# Shaping an antibody against a sigma-70 region 2 domain

A tryptophan on one of the target's helices stood out in this binding site, because both chains of the starting antibody rested against it. The target was an RNA polymerase sigma-70 region 2 domain-containing protein from Chloroflexota.

Target sequence: MDEMVQSDTLLLQQLRARHPLALEALYDRYAQTTYNLIWRMVDDPDLASELLVETFWQAWNDAPWLSEHGPSCGSWIYQLARQKSLQMIQEKSFFTEQVN

Starting antibody Fv: VH: DVQLQESGPSLVKPSQTLSLTCSVTGDSVGNDIWSWIRKFPGNRLEYMGFVFNPGMLFYNPSLKSRISITRDTSKNQYYLDLNSVTTEDTATYYCANDGLDYWGQGTLVTVSA VL: DIVLTQSPATLSVTPGNSVSLSCRASQSVRPYLHWYQQKSHESPRLLIKYISQSVSGIPSRFSGSGSGTDFTLSINSVETEDFGMYFCQQSNPPNLTFGGGTKLEIK

Co-folded model of the target and the binder:
Amino acid sequence: MDEMVQSDTLLLQQLRARHPLALEALYDRYAQTTYNLIWRMVDDPDLASELLVETFWQAWNDAPWLSEHGPSCGSWIYQLARQKSLQMIQEKSFFTEQVN
Amino acid sequence: DVQLQESGPSLVKPSQTLSLTCSVTGDSVGNDIWSWIRKFPGNRLEYMGFVFNPGMLFYNPSLKSRISITRDTSKNQYYLDLNSVTTEDTATYYCANDGLDYWGQGTLVTVSA
Amino acid sequence: DIVLTQSPATLSVTPGNSVSLSCRASQSVRPYLHWYQQKSHESPRLLIKYISQSVSGIPSRFSGSGSGTDFTLSINSVETEDFGMYFCQQSNPPNLTFGGGTKLEIK
């Protein structure tokens, strides 16, 4: 049903209050787009799936600390996903540099 | 009050699947993130993973090929399956909520021939 | 993986004295560092969350501090019911790991 389709403002408020169903709504709304971002960055579907879960787990942990004047839900999730993907790419580059 | 209770066999043979159930009262399994943790002889704790829904679950990489965590909201239960056990899987197994502030009593599972 | 190293492994104390338990992380875990107590034949009990935040129902003699990679659980005026194992735990994705524990025992 469409009760999970609500404004991002209300969704963030519920996430800051640690309502678990808000996490489900956030995932349902942003998971596909976030996976596509990660996949384009890491070019590994298994790794992209792992980073996707890490991204939403991180969002769940971080939500109580969000400023009311911070980024929108989409921008925030995108930022977390990009950060985790870049960290992974950097770790792979460091490992490759050590091998050469 | 949220209460969690582990149930399942206390003895499992090597190469078999260890299957445990966590029964939750005082909250809905569908409304939280639920974890499995184990404590080895010698007091080492290991986080095994969590389930929220089929799209959001996590398995400790050391267990990834052997572990499955699932839930059944109609029974208000969630489950641990650990395949291909060895004697090194002998431990006390705990279920717990998100944040790890409510724990079950723990169940000792011995893996022995 | 983030490794949490607790020291000492065993700490002997006379009731009434104060103690500090150390947890050192291999990399920054802020603010996701938590402390648990586990008495013999009991489940772990959360004592301190997010480095220094109190938990409802936990005596005020328990407090936490630290930053960066060095964290401390303090027990002011240890009581006989405080003897047991103490674990630190961090919850940064994708790692949720526990320290090896400190056993608090009567001197």

Antibody residues are marked HC (heavy chain) or LC (light chain) and numbered sequentially along each chain, without an antibody numbering scheme. The tryptophan, target W57, lay against HC F50, HC F58, LC P93 and LC L96. Every structure here, like every gain, loss or lack of change in binding, was estimated by computation rather than measured.

Each step began from the best design so far and was compared with it. Mutations were carried forward only where stated.

## Step 1: HC F52Y and LC P31V

HC F52 rested on target P20, L23 and E24, and LC P31 on target W65. The double mutant was predicted to bind more weakly. The tyrosine hydrogen-bonded to the backbone of target P20 and E24, the valine still met W65, and LC R30 gained a salt bridge to target D62. However, LC L96 left target W57, and this lost packing may have outweighed the polar gains.

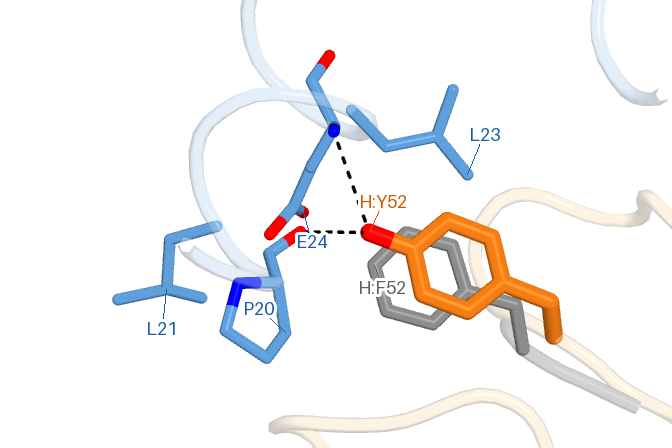
HC F52Y is shown with the old side chain gray, the new one orange, and target P20, L21, L23 and E24 blue. These views use one predicted model apiece and draw its polar contacts as dashes; the text follows the consensus of the predictions, so the two can differ.

## Step 2: HC D98V and LC Y32F

HC D98 formed a salt bridge with target R18 and a hydrogen bond with W60, while LC Y32 hydrogen-bonded to target D62 and the N61 backbone. With both replaced, the antibody was predicted to bind more weakly. The valine only grazed target W60, and the phenylalanine merely leaned on N61. Removing the carboxylate and hydroxyl probably sacrificed polar bonds without adding useful packing.

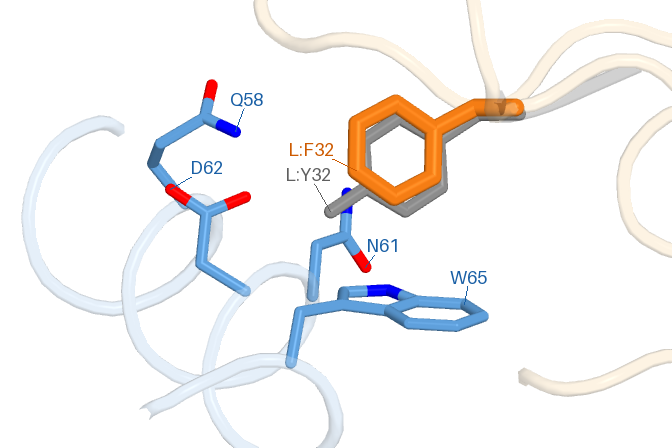
LC Y32F appears beside target Q58, N61, D62 and W65.

## Step 3: HC G55R and HC M56F

In CDR-H2, the HC G55 backbone hydrogen-bonded to target Y27, and HC M56 lay against target L23, Y27 and F56. This variant was predicted to bind more tightly, and both mutations were kept.

The arginine lay along target Y27 and formed a salt bridge with D28. The phenylalanine settled among target L23, V53, F56 and W57, a hydrophobic patch well suited to a rigid ring. LC N92 also gained a hydrogen bond to target Q58. Either mutation, or both, could have supplied the benefit.

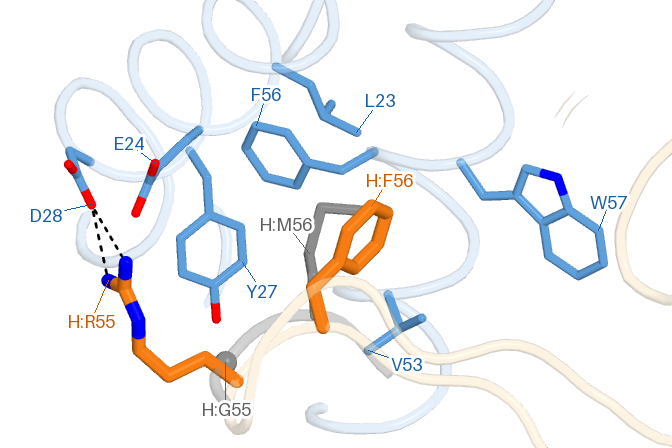
HC M56F and G55R are drawn with target L23, Y27, D28, V53, F56 and W57.

## Step 4: LC P94I

LC P94, in CDR-L3, touched target E54. Isoleucine left predicted binding about the same, so proline stayed. The new residue reached target V53 and W57 and made a backbone hydrogen bond to E54, but HC F56, HC F58 and LC P93 all lost their packing on target W57. The gains and losses apparently cancelled.

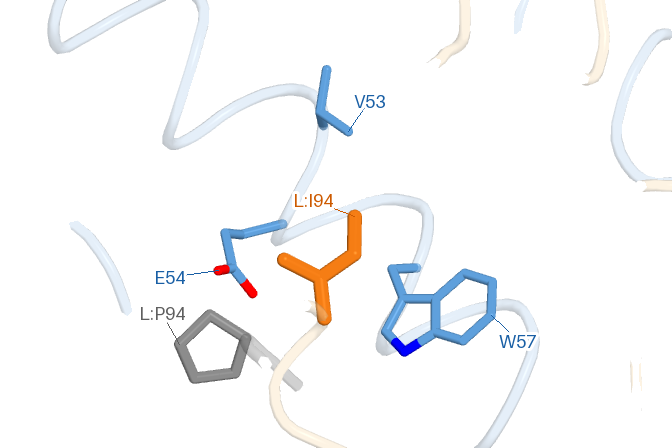
LC P94I is shown with target V53, E54 and W57.

## Step 5: HC F56D and HC D98V

HC F56 occupied the hydrophobic patch, and HC D98 bonded to target R18 and W60. The mutant was predicted to bind far more weakly, and it could not be placed reliably on the target. A likely explanation was the cost of burying a charge among nonpolar side chains while also giving up a salt bridge.

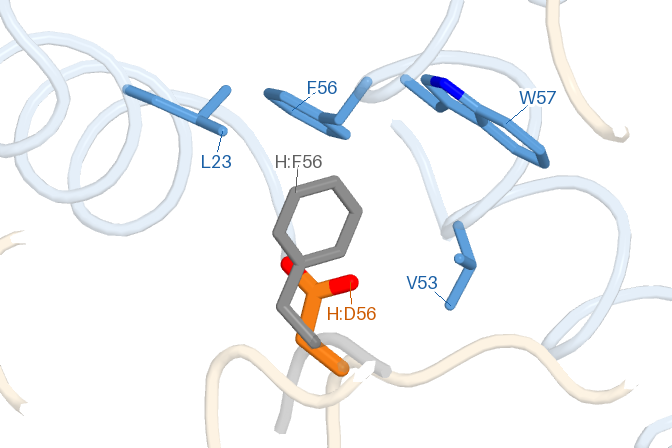
HC F56D is overlaid on the earlier design's pose, near target L23, V53, F56 and W57.

## Step 6: LC P94D and LC L96Q

LC P94 sat against target E54, and LC L96 against target W57. Predicted binding weakened sharply, and no trustworthy arrangement of the complex emerged. The aspartate may have repelled target E54, while glutamine would have offered the tryptophan a more polar partner than leucine.

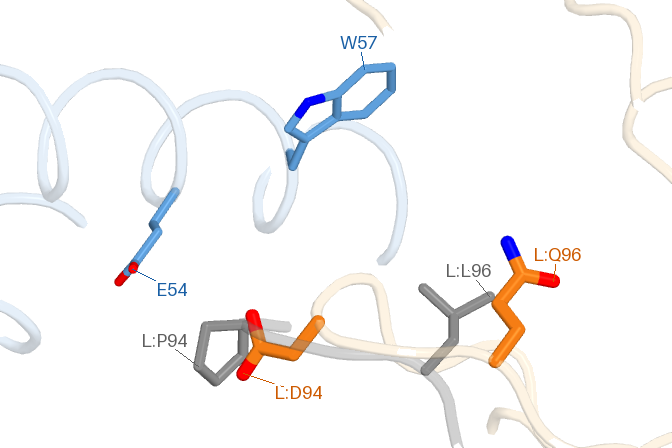
LC P94D and L96Q appear with target E54 and W57.

## Step 7: LC P93Y

LC P93 contacted target W57, Q58 and N61. With tyrosine there, the antibody was predicted to bind more tightly and became the best design so far.

The tyrosine only brushed target E54, W57 and K84, so its own contacts did not explain the gain. The LC S91 backbone now hydrogen-bonded to target W57, and LC P94 reached target V53, although HC F56 and F58 left target W57 and LC N92 released target Q58. Replacing the rigid proline may have let the loop settle more favorably.

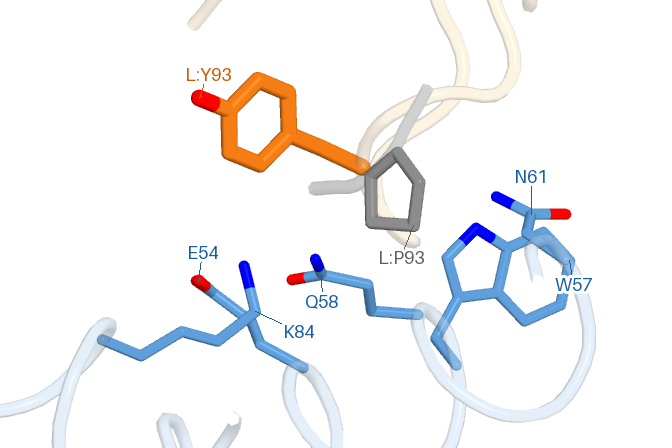
LC P93Y is drawn with target E54, W57, Q58, N61 and K84.

## Step 8: HC F56V and LC N92I

HC F56 now lay on target L23, Y27, V53 and F56, whereas LC N92 scarcely reached target W57 and N61. The pair of mutations weakened predicted binding. Isoleucine remained peripheral, valine found no stable contact, and HC F52 slipped off target L23. Valine was probably too short for the patch, although its effect was not isolated.

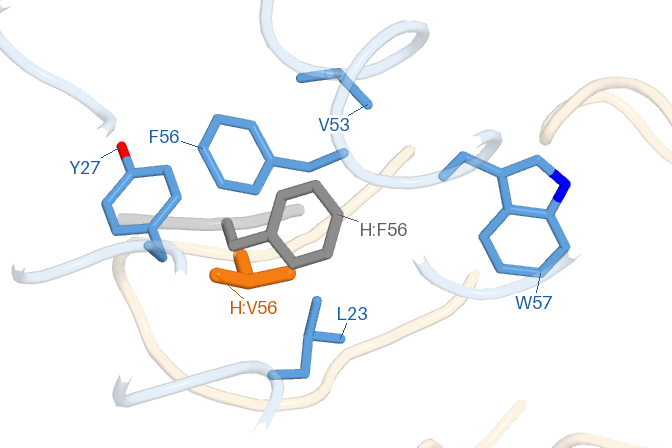
HC F56V is shown among target L23, Y27, V53, F56 and W57.

## Step 9: LC N92R

LC N92, at the fringe of target W57 and N61, was next changed alone. The variant was predicted to bind more weakly. Arginine made the same faint contacts, but LC P94 lost target V53, as in step 8. The asparagine may therefore have helped to shape the loop.

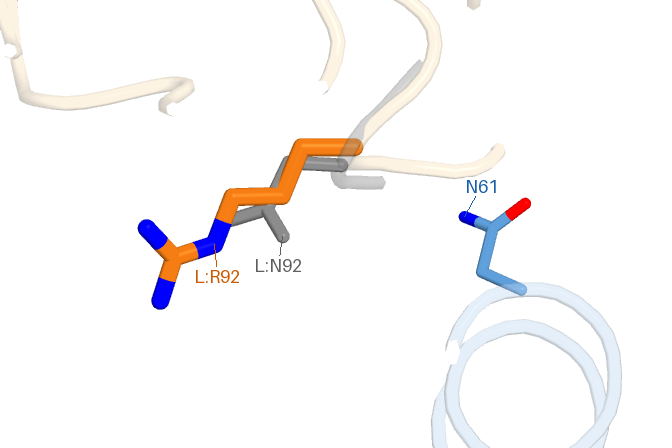
LC N92R appears beside target N61.

## Step 10: HC N31V and HC D98Y

HC N31 skimmed target P20 and L21, and HC D98 held target R18 and W60. Predicted binding was essentially unchanged, and neither mutation was kept. Valine packed against target P20 and L21, while tyrosine covered R18, W57 and W60 and hydrogen-bonded to N61. These gains seemingly offset losses that included the salt bridge and the contact of HC I33 with target W60.

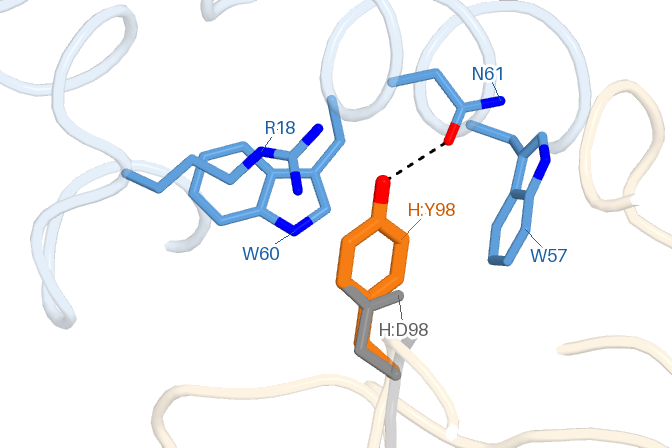
HC D98Y is drawn with target R18, W57, W60 and N61.

## Step 11: LC Y32H and LC Y93W

LC Y32 bonded to target N61 and D62, and LC Y93 lightly touched target E54, W57 and K84. After the exchange of rings, the antibody was predicted to bind more weakly. Histidine retained the bond to target D62 but missed the N61 backbone, perhaps through its shorter reach. Tryptophan only grazed target E54 and W57, offering little evident compensation.

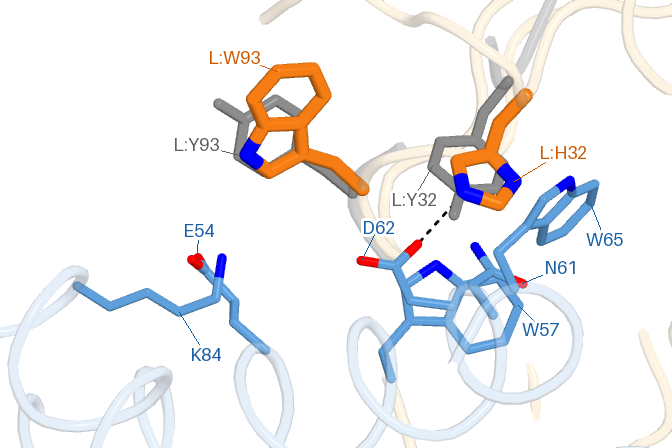
LC Y32H and Y93W appear with target E54, W57, N61, D62, W65 and K84.

## Step 12: HC R55Y and LC P94N

HC R55 engaged target Y27 and D28, while LC P94 rested on target V53, E54 and W57. Weaker binding was predicted for this combination. Tyrosine preserved the contacts with target Y27 but could form no salt bridge, and asparagine retained only W57. The lost charge, the reduced packing or both may have been responsible.

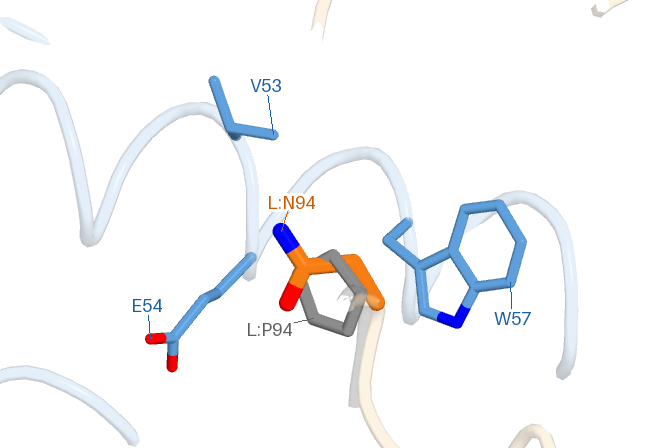
LC P94N is shown beside target V53, E54 and W57.

## Step 13: HC R55K and LC P31H

HC R55 lay along target Y27 and paired with D28, and LC P31 touched target W65. The new design was predicted to bind more tightly, and both mutations were carried forward.

Lysine held target Y27 without the D28 salt bridge, suggesting that this bridge was dispensable. Histidine lay against target W65, and neighboring LC R30 gained a salt bridge to target D62. A better fit of CDR-L1 was plausible, but neither mutation was tested alone.

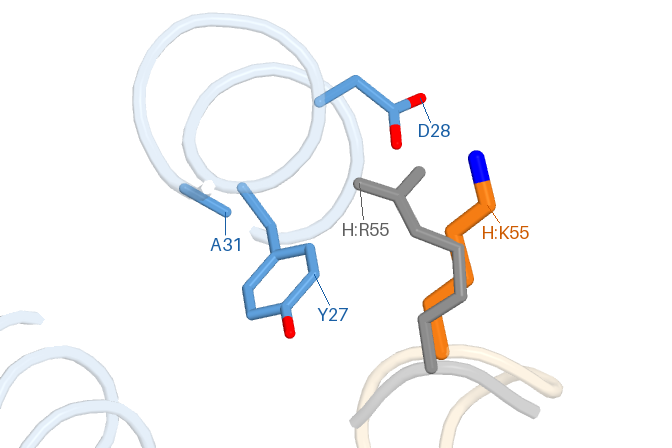
HC R55K is drawn with target Y27, D28 and A31.

## Step 14: HC F52T and LC R30L

HC F52 covered target P20, L23 and E24, and LC R30 paired with target D62. Replacing them gave a design predicted to bind far more weakly. Threonine hardly reached target E24, and leucine had no lasting partner. Losing aromatic packing and a charge pair together probably overwhelmed the gains, which included a salt bridge from HC R71 to target E24.

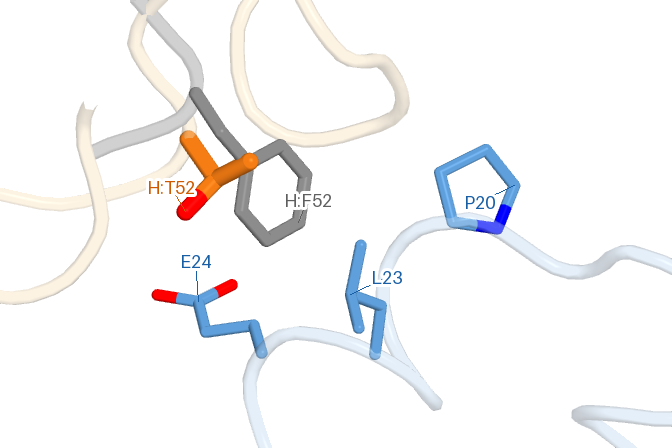
HC F52T appears with target P20, L23 and E24.

## Step 15: LC L96Y

LC L96 pressed against target W57. The tyrosine variant was predicted to bind more weakly. Its ring still met target W57, which HC F56 now also touched, but HC K55 lost its hydrogen bond to target Y27, HC F56 left that residue, and HC F58 left target V53. The extra bulk may have displaced CDR-H2.

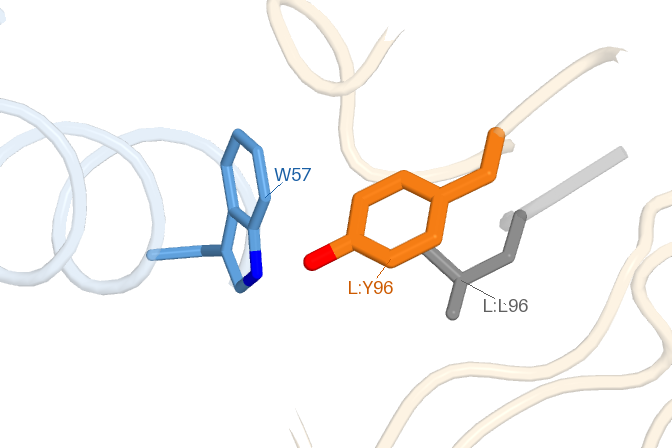
LC L96Y is shown next to target W57.

## Step 16: HC I33L and LC P94R

HC I33 touched target W60, and LC P94 spanned target V53, E54 and W57. Together, the mutations weakened predicted binding. Leucine retained target W60, and arginine formed salt bridges with E50 and E54. However, packing on target V53 diminished, and backbone hydrogen bonds to Y27 and W57 disappeared. Surface salt bridges compete with water and may not have repaid those losses.

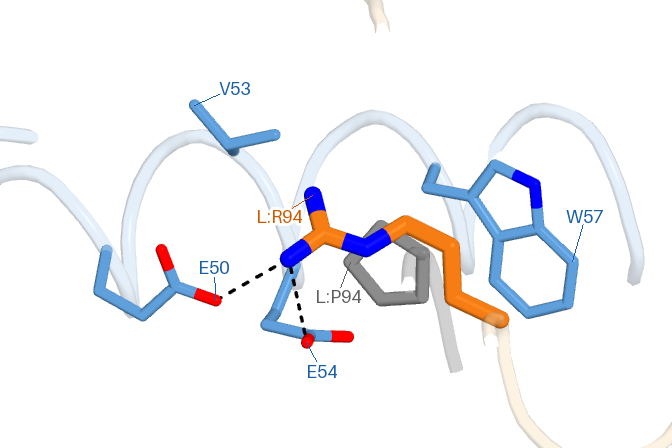
LC P94R is drawn with target E50, V53, E54 and W57.

## Step 17: HC D98R

HC D98 paired with target R18 and hydrogen-bonded to W60. With its charge reversed, the antibody was predicted to bind more weakly. Arginine lay against target W57 and W60 and bonded to N61, much as tyrosine had in step 10, but it also brought a positive charge close to R18. Repulsion was a likely cause, along with packing lost by HC I33, F52 and F58.

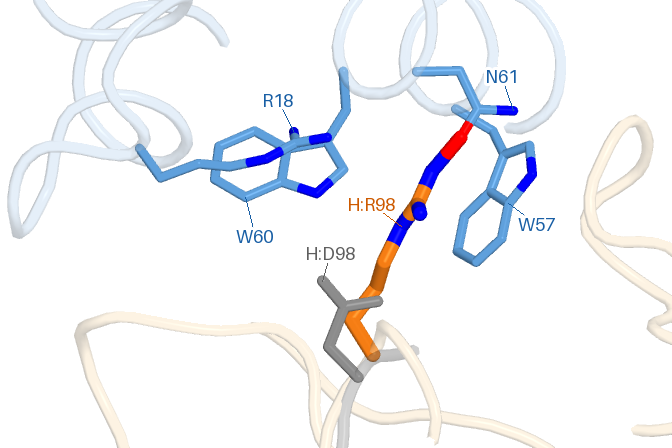
HC D98R appears among target R18, W57, W60 and N61.

## Step 18: HC K55L and LC P94W

HC K55 held target Y27, and LC P94 lay on target V53, E54 and W57. This design was predicted to bind more weakly. Tryptophan preserved the proline's contacts and added hydrogen bonds to target E54, but leucine made no persistent contact, and HC F56 lost target V53. Loosening of CDR-H2 may have outweighed the added bonds.

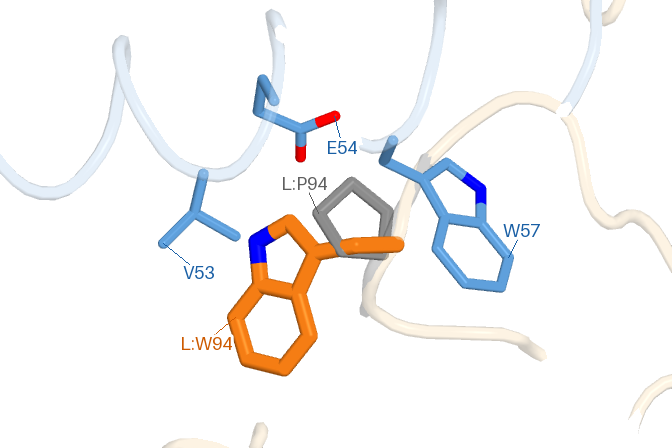
LC P94W is shown with target V53, E54 and W57.

## The resulting design

The best design overall came from step 13. It carried HC G55K, HC M56F, LC P31H and LC P93Y, had a confidently modelled interface, and was predicted to bind far more tightly than the starting antibody.

Final sequence: VH: DVQLQESGPSLVKPSQTLSLTCSVTGDSVGNDIWSWIRKFPGNRLEYMGFVFNPKFLFYNPSLKSRISITRDTSKNQYYLDLNSVTTEDTATYYCANDGLDYWGQGTLVTVSA VL: DIVLTQSPATLSVTPGNSVSLSCRASQSVRHYLHWYQQKSHESPRLLIKYISQSVSGIPSRFSGSGSGTDFTLSINSVETEDFGMYFCQQSNYPNLTFGGGTKLEIK

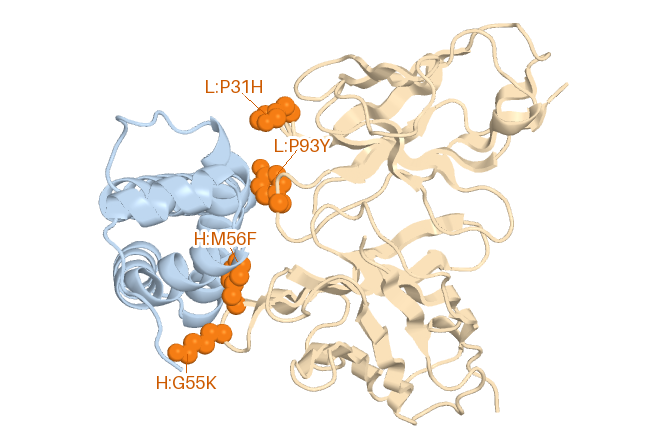
The whole final complex is shown with the target pale blue, the antibody pale orange, and side chains that differ from the start as orange spheres.

## What this target wants from a binder

The predictions favored phenylalanines at HC 52 and 56, covering the surface around target L23, and a long basic residue at HC 55 beside target Y27. Around target W57, they favored retaining HC F50 and LC L96, with CDR-L3 placed so that the LC S91 backbone bonded to target W57 and N61. Asparagine at LC 92, tyrosine at LC 93 and proline at LC 94 suited that loop, and isoleucine was tolerated at LC 94.

The favored polar partners were aspartate at HC 98 for target R18 and W60, tyrosine at LC 32 for target N61 and D62, and arginine at LC 30 for target D62. Nearby, histidine at LC 31 lay on target W65.

The predictions disfavored arginine at HC 98 or LC 92 and tyrosine at LC 96. Paired mutations also argued, less directly, against small side chains at HC 52 and 56 and acidic ones at HC 56 or LC 94. Added contacts often failed to improve predicted binding when existing ones were lost in exchange.